Side-chain swaps in an antibody Fv designed against glutathione S-transferase

The target, a glutathione S-transferase from Actinomycetes: MSPHRLFHLVPEAGWRGTGEAYAPDSLRTEGFVHLSTAAQVAGTAGRFFADVDDLLVLHVEVPTDDPHLRWEPAEGPRGTDDFPHYHRALPRHYVVATSRWRSGADRLGRES

The starting antibody Fv: VH: QVQLQESGPGLVKPSETLSLTCTVSGFPVSMFQKHWVRQAPGKGLEWLGVIFRIGGTYYNTPFTSRLTISVDTSKNQFSLKLSSVTAADTAVYYCARLSGGALDHWGQGTLVTVSS VL: EIVLTQSPDFQSVTPKEKVTITCRASQSVRDNLHWYQQKPDQSPKLLIKHASELESGIPSRFSGSGSGTDFTLTINSLEAEDAATYYCQQTRNFPWTFGQGTKLEIK

Modelled complex:
């Protein structure tokens, strides 16, 4: 089965490699790691990270049968939407690439 | 440790506005989804609405014209206002925190009676 | 709006027996179904999240099962302090909804 290709936004200072699992503050405060689909990531960046200068996009592959990936309703740009949440610390080896977020012109896979 | 506590008047006259505050301690109010739930005497639980981390709201259908949920981060509080109340709005009102996909912390609840 | 229907509405039970409570959703909620316990004059307490995940600090005699539309809360070997009203709640779609509740009393 093909893994889910998902994305995680994090300020660069918050990504520095630590151990085998990645545990952002949301894991403690909300109980999960926020993920986004390709279609969702720009809206999330604009809503939660508009004033962050050094924003990274983690490219995350989650196995399709991973029981900790759940799709849950949350606030989206046009009302509520169904968002992927990872309900444990994210295994670092699920992060397969990183890129920098640039507002407006440089979205995931977009050419300018 | 996280604690939520409802406060506000226990008696509200019909047609007036019910106003409640949830005071959060041990955790920043900005870091979680904030929910309100009520329970009429002898009845079940009724979800009223949510204010999300950055301020968007969603209200249950019967309340869309009367309900306002808001946050005051400087006081670490969030609030509920329900306008034009009737006796049908008499209930215990609970504030609650979403964590891990479910409401894991609840206030103790406060009874609001709507009566002349 | 997703309607959750619990069965039974109430039940009088003998200590140490097994109790089963069901929750049926009017449409699929996948595993976004949670169970709460509410004792008289207390706020609800989360027991089980996502159909089957036991919340930290909850006794292992509680378990949950199901997915989609049919869900079950089981109490193996009922204890006196389990006398309460139990609610299921779905979080798959807004508005969120609760079941009507199941009241358990001890004989």
């Amino acid at each position: 089965m093909s893994p889910h290709r998902l994305f995680h936004l994090v300020p660069e200072a918050g990504w520095r490699g630590t151990g085998e699992a990645y545990a952002p503050d949301s894991l403690r405060t909300e109980g999960f790691v926020h993920l986004s689909t390709a279609a969702q990531v720009a809206g999330t960046a604009g809503r939660f990270f508009a004033d962050v200068d050094d924003l990274l996009v983690l490219h995350v592959e989650v196995p399709t049968d991973d029981p900790h990936l759940r799709w849950e309703p949350a606030e989206g740009p046009r009302g509520t939407d169904d968002f992927p949440h990872y309900h444990r610390a994210l295994p670092r080896h699920y992060v397969v690439a990183t890129s920098r977020w640039r507002s407006g012109a440089d979205r995931l896979g977009r050419e300018s | 440790q996280v604690q939520l506590q409802e406060s506000g008047p226990g008696l509200v006259k019909p047609s007036e506005t019910l106003s409640l505050t949830c005071t959060v301690s041990g955790f920043p109010v900005s870091m979680f989804q904030k929910h309100w739930v009520r329970q009429a005497p002898g009845k079940g639980l009724e979800w009223l609405g949510v204010i999300f981390r950055i301020g968007g709201t969603y209200y249950n259908t019967p309340f869309t014209s009367r309900l306002t949920i808001s946050v005051d981060t400087s006081k670490n509080q969030f609030s509920l206002k329900l306008s034009s109340v009737t006796a049908a709005d008499t209930a215990v009102y609970y504030c609650a925190r979403l964590s891990g996909g479910a409401l894991d912390h609840w206030g103790q609840g406060t009874l609001v009676t709507v009566s002349s | 709006e997703i309607v959750l229907t619990q069965s039974p509405d109430f039940q009088s039970v003998t200590p140490k027996e097994k109790v089963t409570i069901t929750c049926r959703a009017s449409q699929s909620v996948r595993d976004n179904l949670h169970w709460y316990q509410q004792k008289p004059d207390q706020s609800p307490k989360l027991l089980i999240k996502h159909a089957s995940e036991l919340e930290s600090g909850i006794p292992s005699r509680f378990s949950g099962s199901g997915s989609g539309t049919d869900f079950t809360l089981t109490i193996n070997s009922l204890e006196a302090e389990d006398a309460a009203t139990y609610y299921c709640q779905q979080t798959r779609n807004f508005p969120w909804t609760f079941g009507q509740g199941t009241k358990l009393e001890i004989k």

The site includes a helical stretch of the target around Thr29 and Glu30, a helical patch at Arg47 and Phe48, and strand residues from Arg70 to Glu75, with Thr80 and Asp82. The heavy chain covers the helical parts, and both chains reach the strands. Numbering is sequential along each chain. All structures and binding effects here are computed, and would need experiments to confirm them.

The first step swaps heavy-chain Ile54 to Gly and Gly100 to Asn, and the resulting binder is predicted to bind far worse. In the starting design, Ile54 rests against target Arg47 and Phe48, while Gly100 forms a backbone-to-backbone hydrogen bond with target Glu30. The variant cannot be placed reliably on the target, and this step alone does not separate the two swaps. Neither is kept.

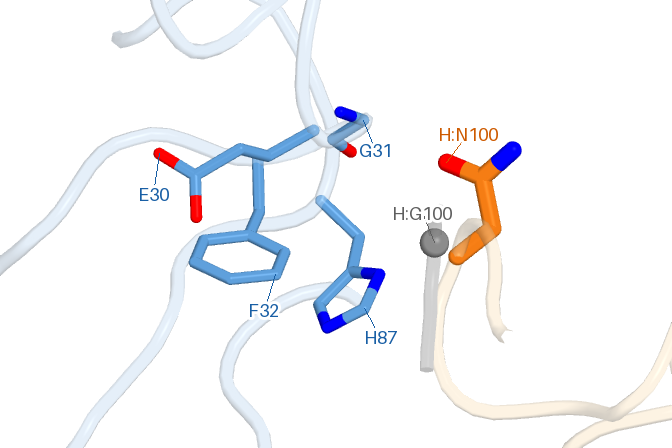
Heavy-chain Gly100 to Asn, with the old residue in gray, the new one in orange, and target Glu30, Gly31, Phe32 and His87 in blue. In every panel, a dashed line is a polar contact in that particular model; the text goes by what most predictions agree on, which may be fewer bonds.

If light-chain Trp96 to Phe is introduced into CDR-L3, predicted binding improves greatly. The tryptophan only grazes target Pro73, whereas the phenylalanine packs against it. Aromatic rings pair well with proline, and the smaller ring probably fits this space better. Meanwhile, light-chain His50 moves its hydrogen bond from target Glu72 to Arg70, and light-chain Asn32 loses its bond to the backbone of target Trp71. This variant becomes the best design so far.

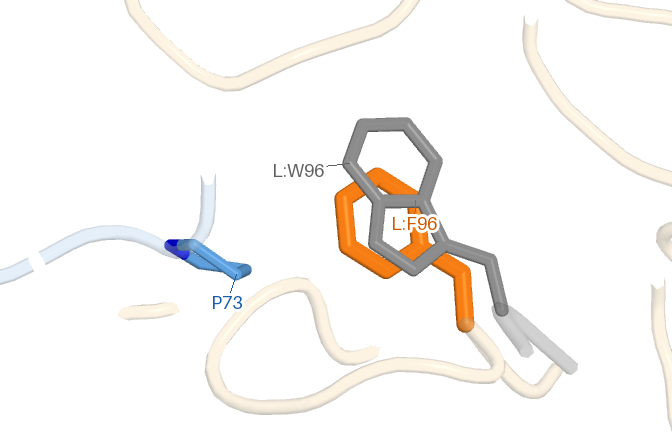
Light-chain Trp96 to Phe beside target Pro73.

Carrying heavy-chain Arg53 to Tyr and Ile54 to Trp, the binder is expected to attach far less firmly. In CDR-H2, Arg53 forms a salt bridge with target Glu30 and touches Phe48, while Ile54 lies against target Arg47, Phe48 and Glu75. No dependable bound structure emerges for the variant. Loss of the positive charge, crowding by two adjacent rings, or both could be responsible. The pair is dropped.

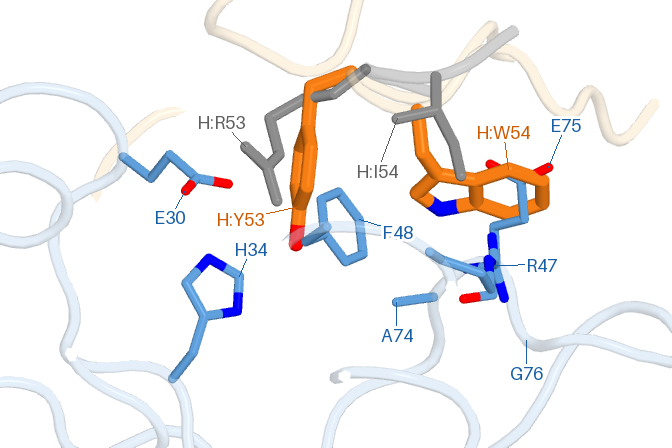
Heavy-chain Arg53 to Tyr and Ile54 to Trp, laid onto the earlier design's pose near target Glu30, Arg47, Phe48 and Glu75.

For heavy-chain Ile54 to Asn, the computed result is weaker binding. The asparagine still touches target Phe48 and gains a hydrogen bond to Glu75, but no longer packs against Arg47 or Glu75. A polar amide beside an aromatic ring may pay more for shedding its water than the new bond returns. Ile54 stays.

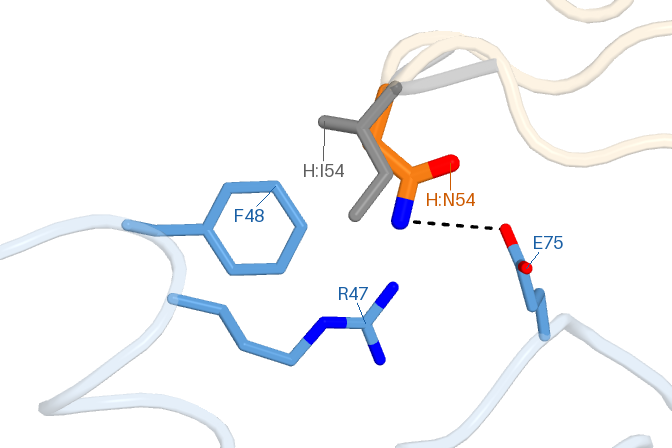
Heavy-chain Ile54 to Asn among target Arg47, Phe48 and Glu75.

Swapping light-chain Phe96 to Met leaves the design a far weaker predicted binder. The ring's packing against target Pro73 disappears, and methionine finds no lasting contact, which suggests that a flexible hydrophobic chain cannot replace a compact ring here. Light-chain His50 shifts its hydrogen bond from target Arg70 back to Glu72, and light-chain Glu53 loses a salt bridge with target Arg88, although heavy-chain Arg53 gains a hydrogen bond to target His34. Phe96 is retained.

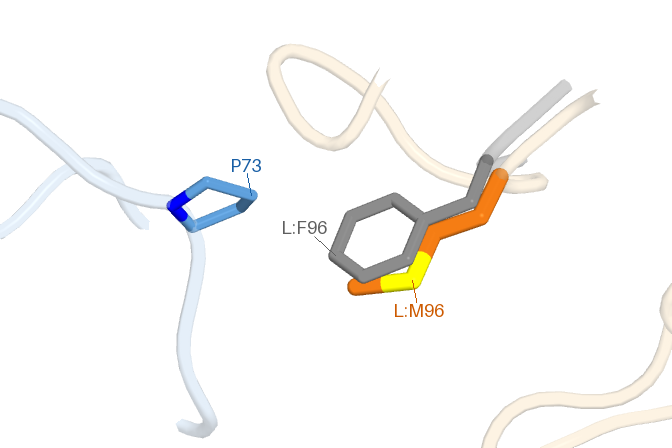
Light-chain Phe96 to Met beside target Pro73.

Under the swap of light-chain Asn93 to Leu, modelled affinity goes down. This CDR-L3 asparagine only brushes target Pro73, and leucine makes no stable contact. Elsewhere, light-chain His50 loses its hydrogen bond to target Arg70, while light-chain Arg30 gains a salt bridge with target Asp82. The local contacts do not explain the decline, so the effect may be indirect. The swap is set aside.

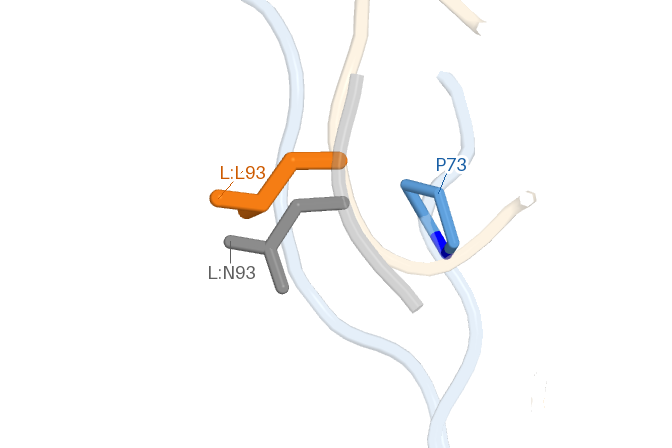
Light-chain Asn93 to Leu near target Pro73.

If the binder is given light-chain His50 to Trp and Phe94 to Ile, it is predicted to bind about as well as the best design so far. In CDR-L2, Trp50 gives up the histidine's hydrogen bond to target Arg70 but spreads across Arg70, Glu72 and His87. In CDR-L3, Ile94 covers target Pro73 and Thr80 as the phenylalanine does.

Around these swaps, the salt bridges from light-chain Asp31 to target Arg70 and from light-chain Arg92 to target Asp82 are lost. Light-chain Arg30 picks up target Asp82 and the Trp71 backbone, and heavy-chain Tyr58 reaches target Gly79. Gains and losses appear to cancel, and neither swap is carried forward.

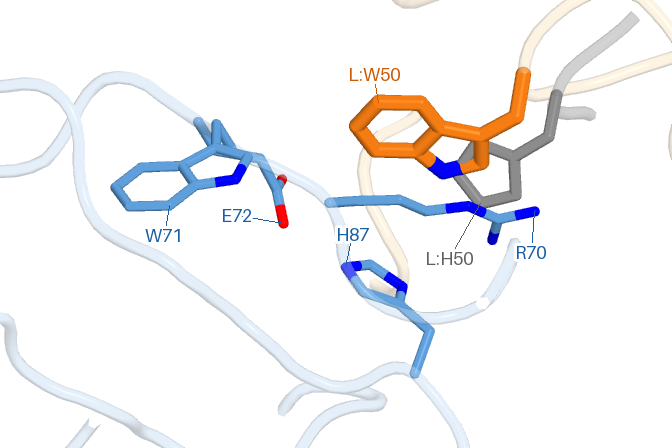
Light-chain His50 to Trp with target Arg70, Trp71, Glu72 and His87.

If heavy-chain Ser99 to Phe is introduced into CDR-H3, binding is predicted to improve. The serine hardly reaches target Thr29, Glu30 and Gly31, whereas the phenylalanine lies against all of them and Arg28 as well. The ring probably fills unused space at the end of this helical stretch, where even polar residues offer backbone and side-chain carbons to pack against. Light-chain Asn32 also regains its hydrogen bond to the backbone of target Trp71. Heavy-chain Phe99 joins light-chain Phe96 in the best design so far.

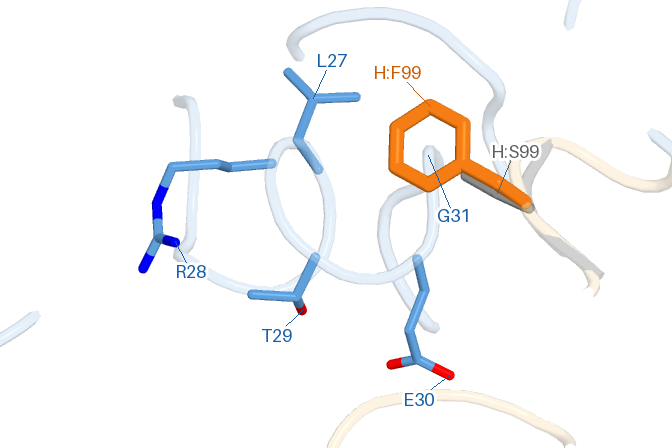
Heavy-chain Ser99 to Phe along target Leu27 to Gly31.

With heavy-chain Phe99 to Leu and Gly100 to Tyr, the binder is expected to hold the target far less firmly. These swaps replace both the ring that covers target Arg28 to Gly31 and the glycine whose backbone bonds to target Glu30. The variant's placement is too uncertain to read contacts from. A close backbone approach may leave no room for tyrosine, though the leucine could also contribute. Both swaps are discarded.

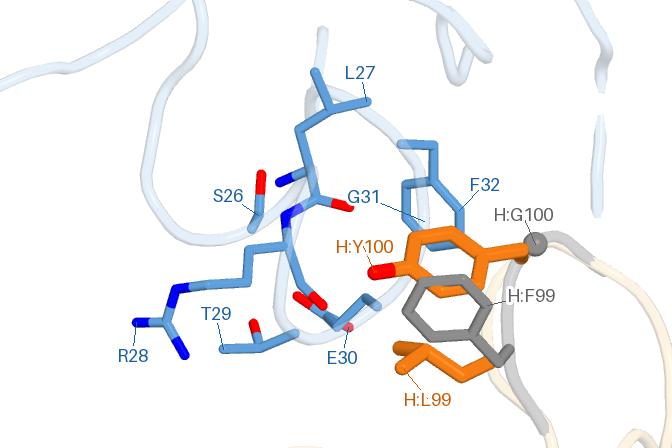
Heavy-chain Phe99 to Leu and Gly100 to Tyr, laid onto the earlier design's pose beside target Ser26 to Phe32.

For heavy-chain Met31 to Asp, computed binding is essentially unaltered. Both side chains rest against target Thr29 from CDR-H1. Since a hydrophobic residue and an acidic one serve about equally, this contact seems to demand little specific chemistry. Met31 remains.

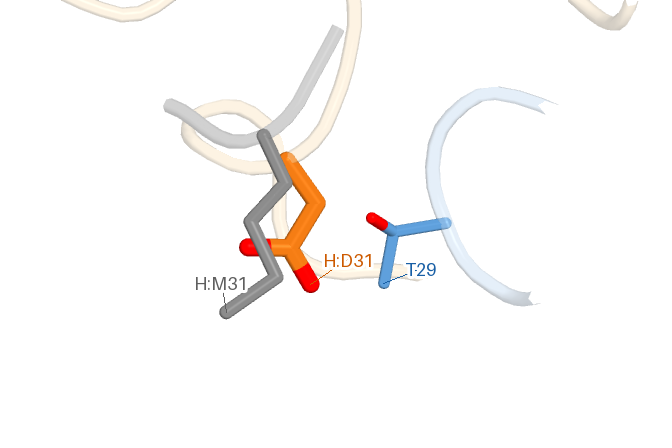
Heavy-chain Met31 to Asp beside target Thr29.

Swapping light-chain Asn32 to Tyr, in CDR-L1, leaves a weaker predicted binder. Tyrosine keeps the hydrogen bond to the backbone of target Trp71 and adds packing against Trp71 and Glu72. However, light-chain Asp31 stops packing against target Arg70, light-chain His50 loses its hydrogen bond to that arginine, and light-chain Glu53 loses its salt bridge with target Arg88. The ring apparently costs its neighbours more than it adds, and the asparagine is kept.

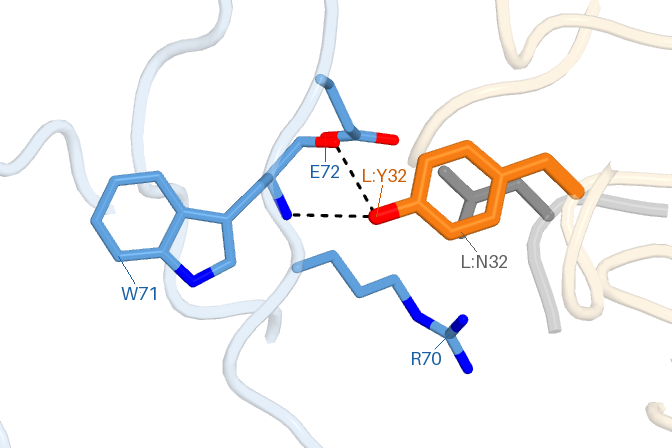
Light-chain Asn32 to Tyr with target Arg70, Trp71 and Glu72.

Under light-chain Asp31 to Glu, predicted affinity holds roughly steady. The CDR-L1 aspartate packs against target Arg70 and forms a salt bridge with it, while the longer glutamate makes only glancing contact. Light-chain Glu53 also loses its bridge to that arginine, and light-chain Arg30 settles against target Trp71. These salt bridges may be worth little, or the new packing may compensate. The swap is not adopted.

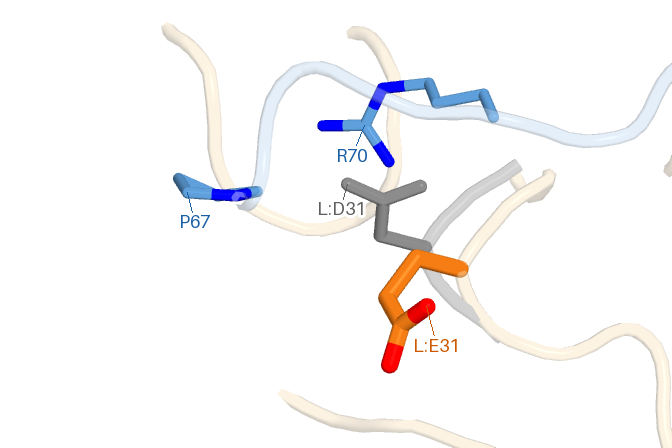
Light-chain Asp31 to Glu near target Pro67 and Arg70.

Given light-chain Asn93 to Tyr, the binder is predicted to bind much as before. Either residue only skims target Pro73, so the ring adds no real packing, and light-chain Asn32 loses its bond to the target Trp71 backbone without evident cost. Tolerance of tyrosine suggests that size alone does not explain the earlier leucine result. The best design so far is unchanged.

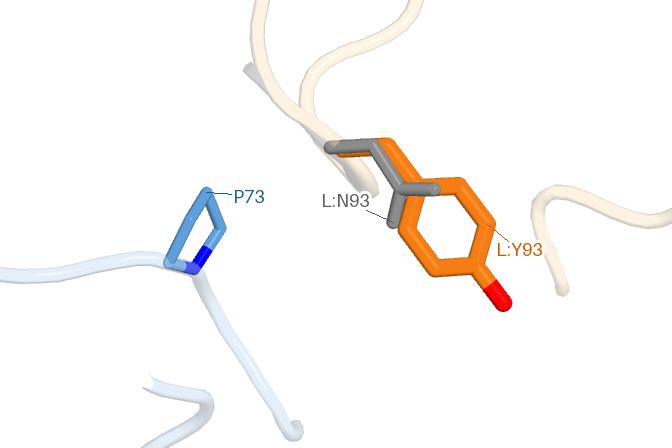
Light-chain Asn93 to Tyr near target Pro73.

If light-chain Arg30 to Val is introduced, modelled binding stays about the same. This CDR-L1 arginine has only marginal contact with target Trp71, and valine has none that persists. Light-chain Asp31 also stops packing against target Arg70. The swapped position appears peripheral in this design, and the arginine stays.

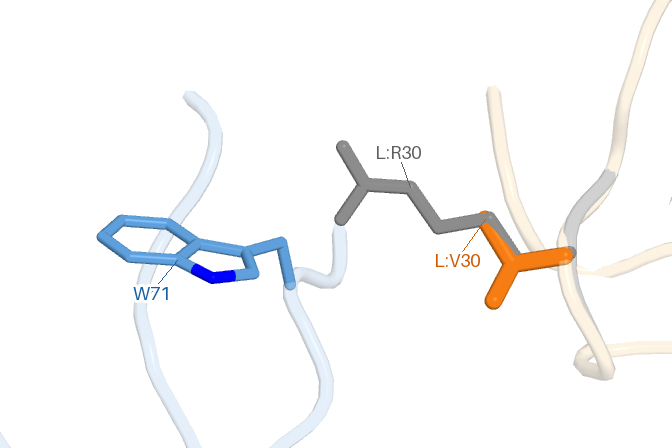
Light-chain Arg30 to Val near target Trp71.

Carrying heavy-chain Ile54 to Gly alone, the binder is expected to attach with about equal firmness. Packing against target Arg47, Phe48 and Glu75 dwindles to faint contact, so it seems dispensable, and the earlier asparagine penalty more plausibly reflects a poorly placed polar group. The result also points to heavy-chain Gly100 to Asn as the main liability in the first step, although the surrounding design differs. Ile54 is retained.

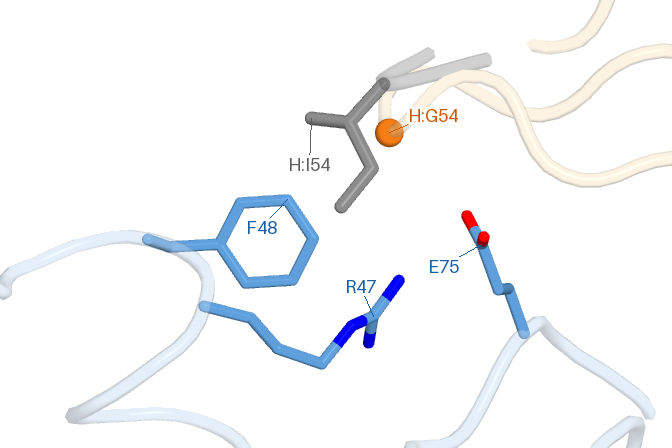
Heavy-chain Ile54 to Gly among target Arg47, Phe48 and Glu75.

For heavy-chain Phe32 to Asn together with light-chain Asn93 to Lys, the computed result is tighter binding. In CDR-H1, the phenylalanine scarcely meets target Thr29, whereas the asparagine forms a hydrogen bond to its backbone. Heavy-chain Gln33 gains a bond to the backbone of target Pro73, while heavy-chain Phe27 loses its packing against target Thr29. Light-chain Lys93 stays at the fringe of target Pro73. The new hydrogen bonds are a plausible cause, but neither swap is tested alone, so the credit belongs to the pair. Both are kept.

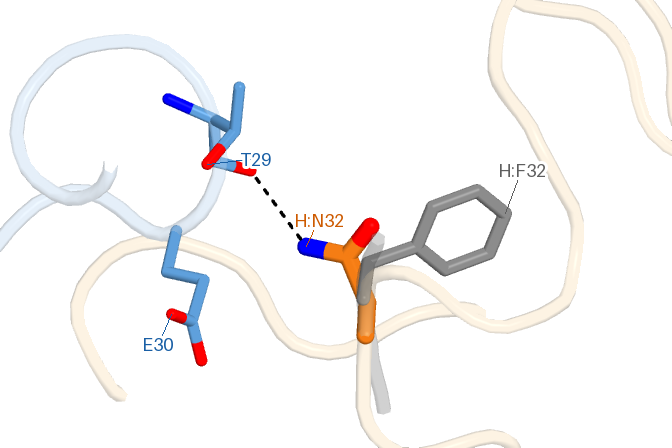
Heavy-chain Phe32 to Asn beside target Thr29 and Glu30.

The best design overall carries heavy-chain Phe32 to Asn and Ser99 to Phe, with light-chain Asn93 to Lys and Trp96 to Phe. It is predicted to bind far better than the start, and its interface is modelled with confidence.

Its sequence: VH: QVQLQESGPGLVKPSETLSLTCTVSGFPVSMNQKHWVRQAPGKGLEWLGVIFRIGGTYYNTPFTSRLTISVDTSKNQFSLKLSSVTAADTAVYYCARLFGGALDHWGQGTLVTVSS VL: EIVLTQSPDFQSVTPKEKVTITCRASQSVRDNLHWYQQKPDQSPKLLIKHASELESGIPSRFSGSGSGTDFTLTINSLEAEDAATYYCQQTRKFPFTFGQGTKLEIK

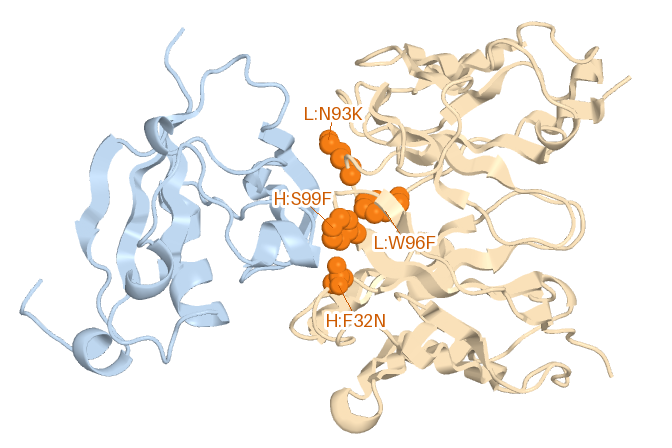
The whole final complex, with the target in pale blue, the binder in pale orange and the side chains that differ from the start as orange spheres.

Against this target, the predictions favor phenylalanine at light-chain position 96, facing target Pro73, and at heavy-chain position 99, covering target Arg28 to Gly31. They also favor heavy-chain Asn32, bonded to the target Thr29 backbone, in combination with light-chain Lys93. Target Glu30 is held by the charge of heavy-chain Arg53 and the backbone of heavy-chain Gly100, and both seem worth preserving, although the evidence comes only from paired swaps. Along the strands, heavy-chain Phe52 and Tyr58 and light-chain Phe94 supply packing, while light-chain Asp31, Asn32, His50 and Glu53 provide polar partners for target Arg70 and Trp71.

The predictions disfavor tryptophan or methionine at light-chain position 96, tyrosine at light-chain 32, leucine at light-chain 93, asparagine at heavy-chain 54 and, probably, added bulk at heavy-chain 100. Heavy-chain position 31 and light-chain positions 30 and 31 tolerate the swaps tried. Overall, the favored side chains fill available space or reach the target's backbone while leaving their neighbours' contacts largely intact.